Designing a minibinder against nitroreductase NfnB

This site posed a problem of mixed chemistry. Aromatic and aliphatic side chains lay beside exposed loop backbone and a cluster of lysines and arginines, so a binder faced greasy, polar and charged surfaces at once. The target was the nitroreductase NfnB from Gammaproteobacteria, and the binder was a 94-residue minibinder.

Target sequence: MSELDVFSSIVRSRRSVRAFENREIPEDVLGEIFELAQTAPSNCNTQPWFAYVASGDACVRLRDALYTSVLGGEFDMDFPYLGKYEGVYKERQYDAAAQLYSAMGIAREEKDKRNAAFLRNFEFFGAPHVVFLFMREGFEVREAADVGMYAQNLMLSMQAHGVASCPQTALSFHAGKVREHLDVPENQKLLFGISFGYEDVNDPANDARVGRAPLAQTVKFVR

Starting binder sequence: GSSGGSSEDDAELAAMLRHLIKQAVMLLFGPGDNDDLRDFIDDLQELVDEFPDDARNIRELLERLKENPVVEKNVDTLWRIGEYFHEINQRLAQ

Predicted starting complex, target first:
Amino acid sequence: MSELDVFSSIVRSRRSVRAFENREIPEDVLGEIFELAQTAPSNCNTQPWFAYVASGDACVRLRDALYTSVLGGEFDMDFPYLGKYEGVYKERQYDAAAQLYSAMGIAREEKDKRNAAFLRNFEFFGAPHVVFLFMREGFEVREAADVGMYAQNLMLSMQAHGVASCPQTALSFHAGKVREHLDVPENQKLLFGISFGYEDVNDPANDARVGRAPLAQTVKFVR
Amino acid sequence: GSSGGSSEDDAELAAMLRHLIKQAVMLLFGPGDNDDLRDFIDDLQELVDEFPDDARNIRELLERLKENPVVEKNVDTLWRIGEYFHEINQRLAQ
């Protein structure tokens, strides 16, 4: 199998997985995953990312804290987010949600089930590991883009190790709680998180597939 | 009758709030649409009717939602309602 074939398989197979086995990733495999992620590029090689990985009891305590906070109506975001879009972006958001609900067998009118499915974000989709991605206060869009390149490199590294993942803006909704539980300095600000572990291949949520826009809608080759 | 509020009323209020908070989260941060907003309005009216003292600050905001039930035009109102839900939960936890 060529290098291109291997790389293409990893890139094409990586998707947002929303149900995980309890089984923890061995510590040496975790180390290998994050070592590869560390090779991500950044402006001037500044490497502006801070990754905080919770496993075991730390993961359980954090999951309980975040789930309680969301049900209590408590939110604390370092970077404001509203999940409202217009035009084609709204269409893409709704289409993605419809694919997930269809795979899960949730009809559009079953509002309590749709809400419960969304709330699984705050339970890390049952994942035994979660990583929170921070950058230092004062950094802006350029450093956030560097963190995004790190995050994609990380998820591809996971995929190459047979580890599934789900990146989640929802994990940024309780930044103070995350800093408290993971002993993060106050001058680090939370961009998003990634739930990860071994895929539960028997859960229908993981049958969802989302497409991508035709290349011409997002890429223009100019000569 | 009895002195103080009943634990059954507090449990009912807490359950209504959890349901409403789930709806608000979908409207603010998820793919909740105008049909979901209309359902939220109906359920919020029930909270206001059954617990008028706890929900006194929500009544005006509920009327704003009814005037134009379009999610995108009510983000600030929805956010403010969510803040009052949190305040009620804090009182229940005391």
């Amino acid at each position: 199998m060529s290098e291109l074939d291997v790389f293409s398989s990893i890139v094409r197979s990586r998707r947002s997985v929303r149900a995980f086995e309890n089984r923890e990733i061995p510590e040496d495999v975790l180390g290998e995953i994050f070592e590869l992620a560390q090779t991500a590029p950044s402006n001037c090689n500044t490497q502006p990312w801070f990754a905080y990985v919770a496993s075991g009891d730390a993961c359980v305590r954090l999951r309980d804290a975040l789930y309680t906070s969301v049900l209590g109506g408590e939110f604390d975001m370092d970077f404001p987010y509203l999940g409202k879009y217009e035009g084609v972006y709204k269409e893409r958001q709704y289409d993605a949600a419809a694919q997930l609900y269809s795979a899960m067998g949730i009809a559009r009118e079953e509002k309590d089930k749709r809400n419960a499915a969304f709330l699984r974000n705050f339970e890390f989709f049952g994942a035994p590991h979660v990583v929170f991605l921070f950058m230092r206060e004062g950094f802006e869009v350029r450093e956030a883009a560097d963190v995004g390149m790190y995050a994609q490199n990380l998820m591809l590294s996971m995929q190459a190790h047979g580890v599934a993942s789900c990146p989640q803006t929802a994990l940024s909704f309780h930044a103070g709680k995350v800093r408290e539980h993971l002993d993060v300095p106050e001058n680090q600000k939370l961009l998003f998180g990634i739930s990860f572990g071994y895929e539960d291949v028997n859960d229908p949520a993981n049958d969802a597939r989302v497409g991508r826009a035709p290349l011409a809608q997002t890429v223009k080759f100019v000569r | 009758g009895s002195s103080g509020g009943s634990s059954e009323d507090d449990a009912e209020l807490a359950a209504m709030l959890r349901h409403l908070i789930k709806q608000a989260v979908m409207l603010l941060f998820g793919p909740g649409d105008n049909d979901d907003l209309r359902d939220f309005i109906d359920d919020l009216q029930e909270l206001v009717d059954e617990f008028p003292d706890d929900a006194r600050n929500i009544r005006e905001l509920l009327e704003r939602l009814k005037e134009n039930p379009v999610v995108e035009k009510n983000v600030d109102t929805l956010w403010r309602i969510g803040e009052y839900f949190h305040e009620i939960n804090q009182r229940l936890a005391q």

Nothing was measured in the lab: every structure and outcome was a computer prediction. Each design changed the parent sequence, meaning the best binder so far, and was compared with it.

1. Val25Asp + Leu27Phe + Asp35Phe made the modelled interaction much weaker, with no reliable binding pose. Val25, in helix 1, had rested against target Phe118, while Leu27 had hydrogen-bonded through its backbone to target Lys84. Asp35, in helix 2, had hardly reached the target. Burying a charge against an aromatic ring is costly, which made Val25Asp a plausible but unproven culprit.

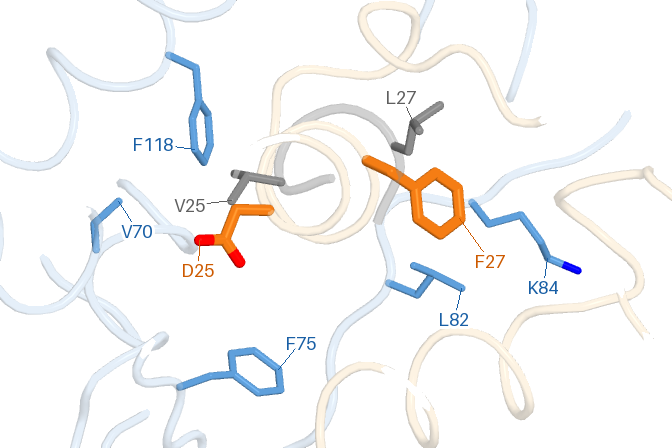
Val25Asp and Leu27Phe near target Phe75, Lys84 and Phe118, with old side chains gray, new ones orange and target residues blue. In every panel, a dashed line is a polar contact in that particular model; the discussion ignores those that don't recur across predictions.

2. With Gly30Leu + Asn89Ile, the modelled interaction got weaker. Gly30, in the loop after helix 1, had made backbone hydrogen bonds to target Lys84 and Gln93. Leucine touched target Phe118 but lost the Gln93 bond. In helix 4, isoleucine could not replace Asn89's hydrogen bond to the backbone of target Gly72. The new nonpolar contacts apparently did not repay the lost bonds.

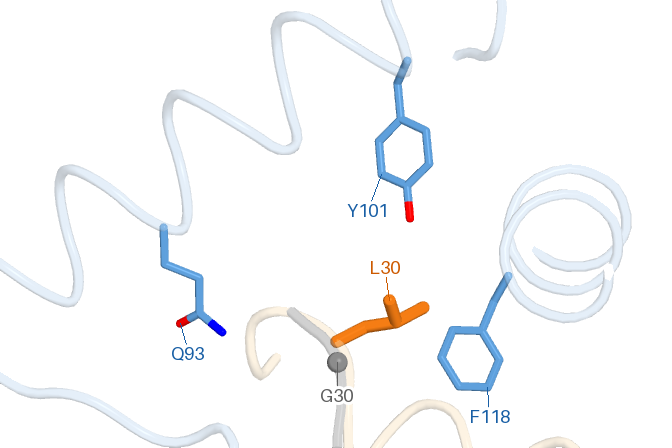
Gly30Leu beside target Gln93, Tyr101 and Phe118.

3. Leu28Met + Asn89Arg weakened the modelled interaction. Arginine kept the bond to target Gly72, but Met28, in helix 1, lost the backbone-to-backbone hydrogen bond that Leu28 had made with target Gly83. Binder Gly30 also let go of target Gln93. Methionine has the same backbone as leucine, so these losses suggested a shift in how the segment sat.

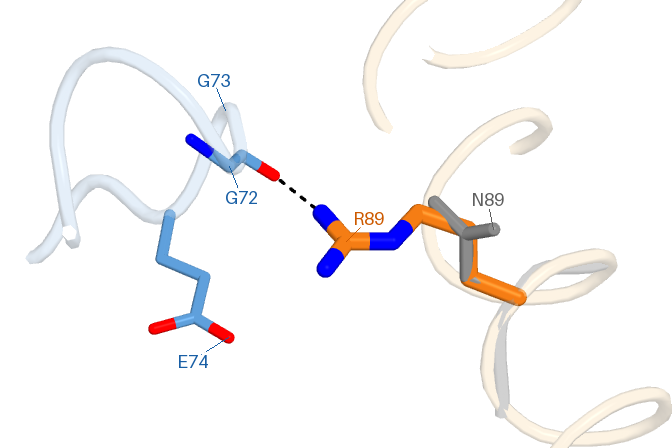
Asn89Arg near target Gly72, Gly73 and Glu74, with the old binder laid onto the new pose.

4. After Pro31Ile + Asp33Phe + Glu72Gln, the modelled interaction was far weaker and the binder could not be placed with confidence. In the loop, Pro31 had lain against target Tyr94 and Ala97, and Asp33 had formed a salt bridge with target Arg108. Glu72, in helix 4, had paired with target Lys90. Two charge pairs and proline's rigidity went together, so their costs could not be separated.

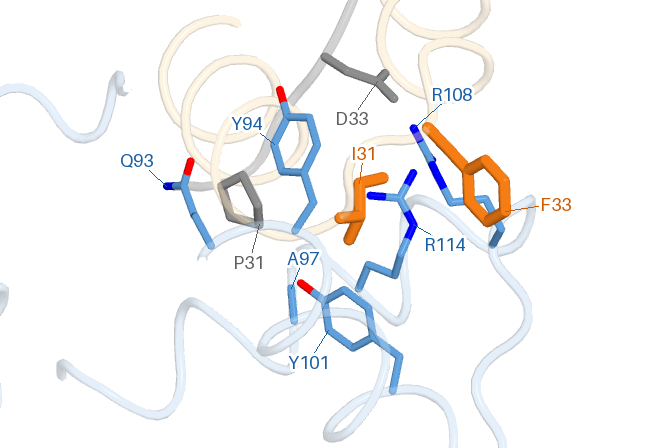
Pro31Ile and Asp33Phe near target Tyr94, Ala97 and Arg108, with the variant laid onto the earlier pose.

5. Gly30Ala + Asp39Tyr + Glu72Tyr also left the modelled interaction much weaker, without a dependable pose. The tyrosines removed the salt bridges from Asp39, in helix 2, to target Lys111 and from Glu72 to target Lys90. Alanine may also have strained the loop, since glycine allows backbone angles that other residues resist.

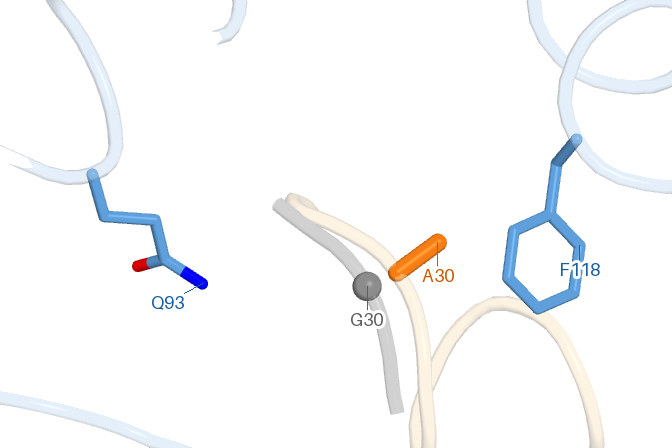
Gly30Ala beside target Gln93 and Phe118.

6. Lys22Tyr + Asp33Glu left the modelled interaction essentially unchanged. In helix 1, Lys22 had touched target Leu71 and Leu119; tyrosine stayed on Leu71 and hydrogen-bonded to target Asn115. Glutamate preserved the salt bridge to target Arg108, suggesting that a longer acid could serve there. The parent sequence was kept.

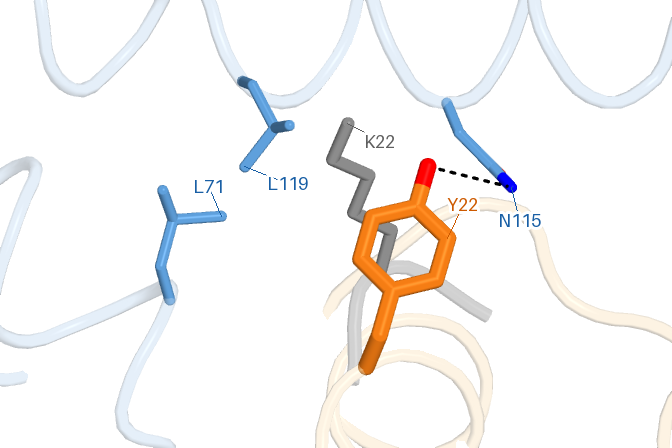
Lys22Tyr among target Leu71, Asn115 and Leu119.

7. The modelled interaction became far weaker with Asp33Ser + Asp39Met + Glu72Leu, and no credible pose emerged. These acids had paired with target Arg108, Lys111 and Lys90, respectively. Removing three negative charges probably spoiled the match to this basic surface, though it did not show which mattered most.

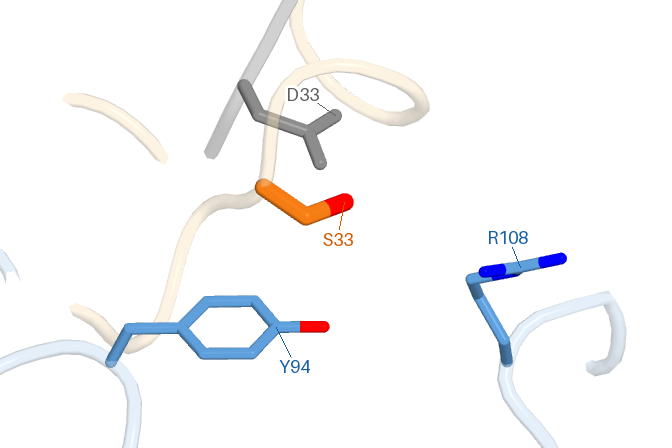
Asp33Ser near target Tyr94 and Arg108.

8. Lys22Gln + Val75Thr made the modelled interaction much stronger. Gln22 still touched target Leu71 and Leu119, and Thr75, in helix 4, lay against target Leu82 as valine had. Binder Asp33 gained a contact with target Tyr94. Shedding a positive charge near a basic surface may have helped, but such similar contacts did not explain so large a gain. This design became the parent sequence.

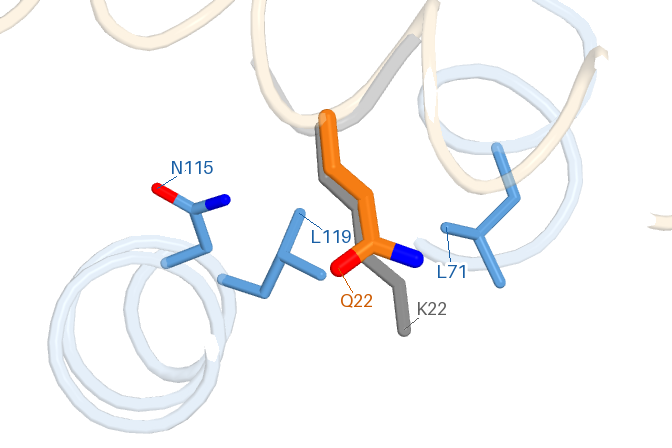
Lys22Gln among target Leu71, Asn115 and Leu119.

9. Pro31Asp + His86Arg gave a weaker modelled interaction. Asp31 left proline's seat on target Gln93, Tyr94 and Ala97 for a hydrogen bond to target Tyr101 and salt bridges to target Arg108 and Arg114. Meanwhile, binder Gly30 and Gly32 each lost a backbone bond. In helix 4, Arg86 bonded to the backbone of target Gly73, where histidine had used Gly72. The added charge pairs may have come at the expense of the loop's fit.

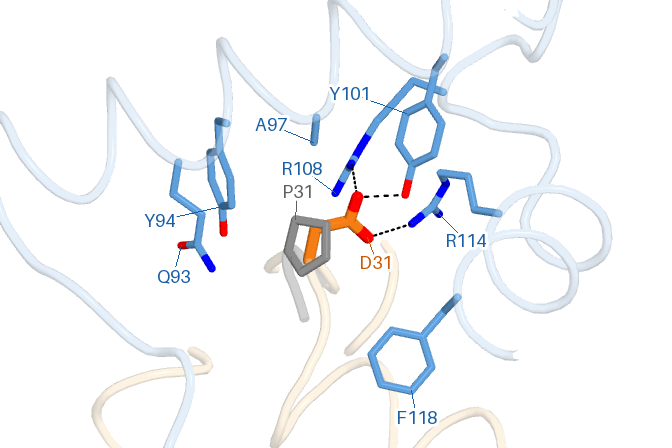
Pro31Asp among target Tyr94, Ala97, Tyr101, Arg108 and Arg114.

10. With Met26Asn + Phe29Tyr, the modelled interaction weakened sharply and the pose became uncertain. Phe29, at the end of helix 1, had occupied a hydrophobic pocket formed by target Phe75, Met77, Tyr81 and Phe173. Met26 had lain on target Asn115 and Phe118. Both changes brought polar groups to largely greasy surfaces, where they probably lacked partners to replace water.

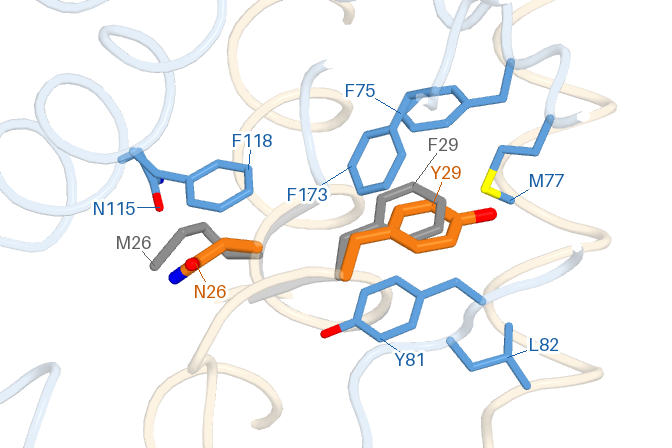
Phe29Tyr and Met26Asn near target Phe75, Tyr81, Phe118 and Phe173.

11. Gln23Arg + Met26Gln produced a weaker modelled interaction. Gln23, in helix 1, had only grazed the target, whereas arginine reached target Lys111 and formed a salt bridge with target Asp112. Gln26 stayed on target Phe118 and hydrogen-bonded to the backbone of target Arg114. The contacts alone did not account for the decline, though methionine may have suited the aromatic ring better than an amide did.

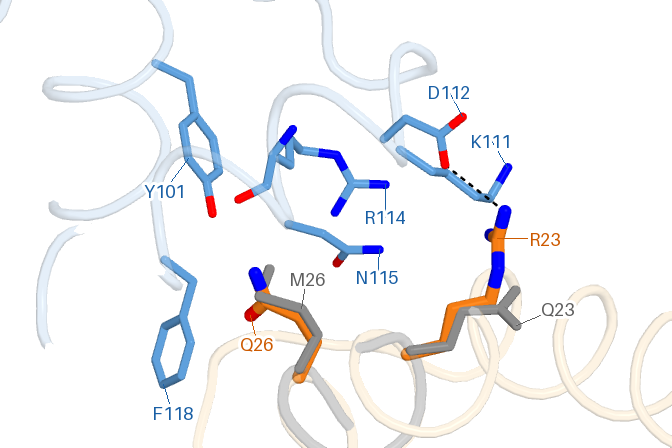
Met26Gln and Gln23Arg near target Lys111, Asp112, Arg114 and Phe118.

12. The modelled interaction got weaker with Gly30Ala + Val71Ile. Ile71, in helix 4, touched target Lys84 just as valine had. Ala30, like leucine earlier, met target Phe118 and lost the bond to target Gln93, while binder Ile21 and Gln22 slipped off target Leu71. This repetition suggested that even a methyl group at position 30 disturbed the fit.

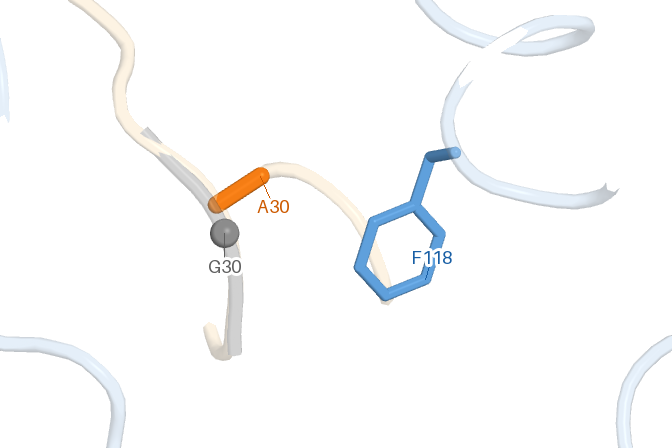
Gly30Ala beside target Phe118.

13. Leu27Phe + Gly32Ser + Asp36Gly greatly weakened the modelled interaction. Phe27 retained the backbone bond to target Lys84, but Ser32, in the loop, bonded to target Tyr94 instead of Lys84. Gly36 gave up aspartate's salt bridges to target Arg108 and Arg114, and glycine could also have loosened helix 2. Binder Gly30 lost its bond to target Gln93, again suggesting a displaced loop.

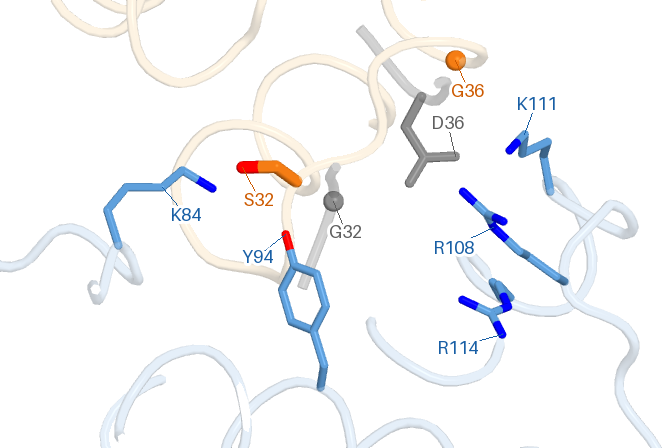
Asp36Gly and Gly32Ser near target Lys84, Tyr94, Arg108 and Arg114.

14. Gln22Ala + Asp39Ser + His86Phe strengthened the modelled interaction. Ala22 largely withdrew from target Leu71 and Leu119. Asp39 had scarcely touched target Lys111 in this parent sequence; serine now rested against that lysine, and binder Asp35 formed a salt bridge with it. Phe86 lost histidine's hydrogen bond to target Gly72 but still covered target Gly73 and Glu74, where a flat ring may have been enough. No single change could be credited, and all three passed into the new parent sequence.

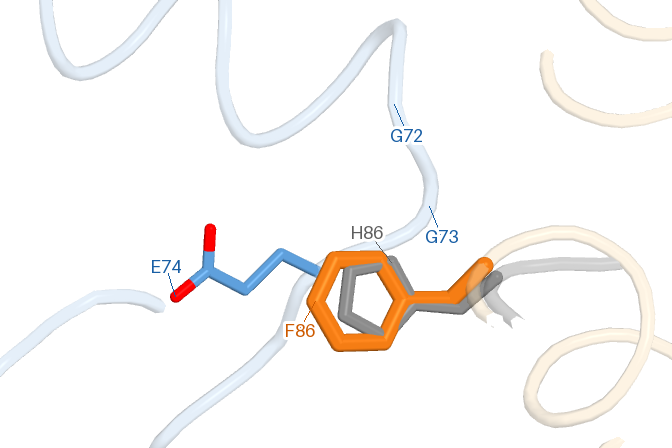
His86Phe against target Gly72, Gly73 and Glu74.

15. Under Leu28Ala + Asp33Gln, the modelled interaction became weaker. Alanine kept the backbone bond to target Gly83 but no longer reached target Leu82. Gln33 stayed against target Tyr94 but, being neutral, lost the salt bridge to target Arg108. Binder Asp35 switched from target Lys111 to Arg108, apparently without making up for the losses.

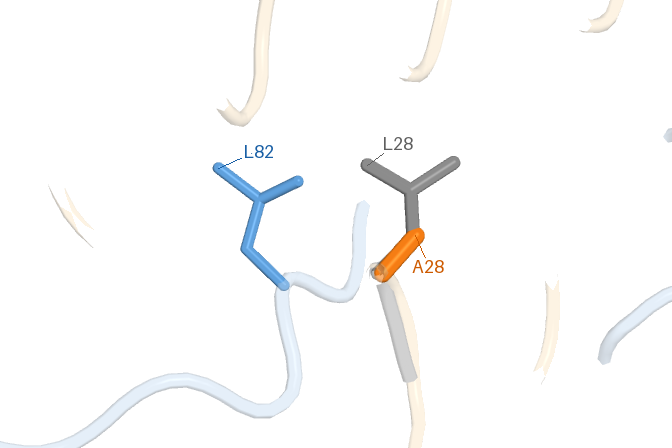
Leu28Ala beside target Leu82.

16. Phe29Trp + Pro31Ile led to a much weaker modelled interaction, with no trustworthy pose. Tryptophan may have been too bulky for the target pocket that had held Phe29. Isoleucine, although hydrophobic, lacked the ring that had probably shaped the loop against target Gln93, Tyr94 and Ala97. Either change could have been responsible.

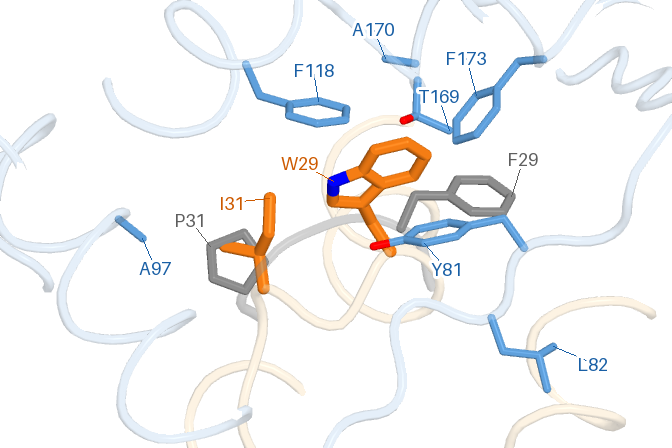
Phe29Trp and Pro31Ile near target Tyr81, Ala97, Phe118 and Phe173.

17. Arg18Tyr + Phe29Arg + Glu72Gln made the modelled interaction far weaker and left the binder's placement unresolved. Arg18, in helix 1, had only brushed target Leu71. The likelier causes were placing a charge in the hydrophobic pocket that had held Phe29 and removing Glu72's salt bridge to target Lys90.

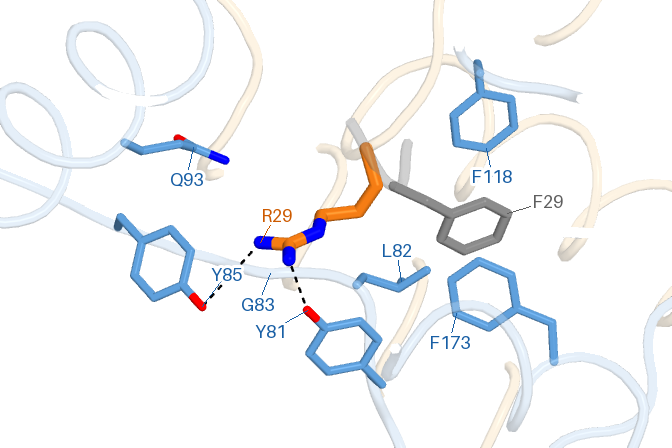
Phe29Arg near target Tyr81, Phe118 and Phe173.

Design 14 was the best overall. It differed from the start by Lys22Ala + Asp39Ser + Val75Thr + His86Phe, and its modelled interaction was much stronger, with a confidently predicted interface.

Final binder sequence: GSSGGSSEDDAELAAMLRHLIAQAVMLLFGPGDNDDLRSFIDDLQELVDEFPDDARNIRELLERLKENPVVEKNTDTLWRIGEYFFEINQRLAQ

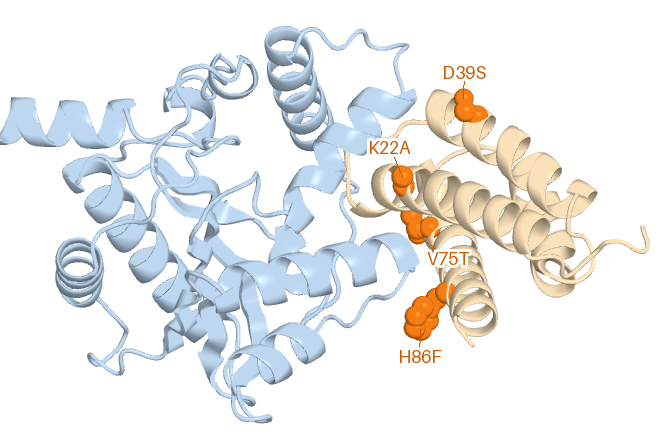
The final complex, with the target pale blue, the binder pale orange and side chains that differ from the start as orange spheres.

The predictions favored a hydrophobic face on helix 1: Phe29 in the pocket of target Phe75, Met77, Tyr81 and Phe173, Val25 and Met26 on target Phe118, and Leu28 on target Leu82. They favored following it with Gly30, Pro31 and Gly32, a compact loop that offered backbone hydrogen bonds to target Lys84 and Gln93. Around this core they favored acids, with positions 33 and 36 facing target Arg108 and its basic neighbors and Glu72 facing target Lys90. Helix 4 also supplied Asn89, bonded to the backbone of target Gly72.

The edges looked more forgiving, accepting several side chains at position 22, serine at 39, threonine at 75 and phenylalanine at 86. Because changes always came in groups, each preference remained an inference. The predictions argued against polar or oversized residues in the hydrophobic core, replacing the loop's glycines or proline, and stripping the acids at 33, 36 and 72.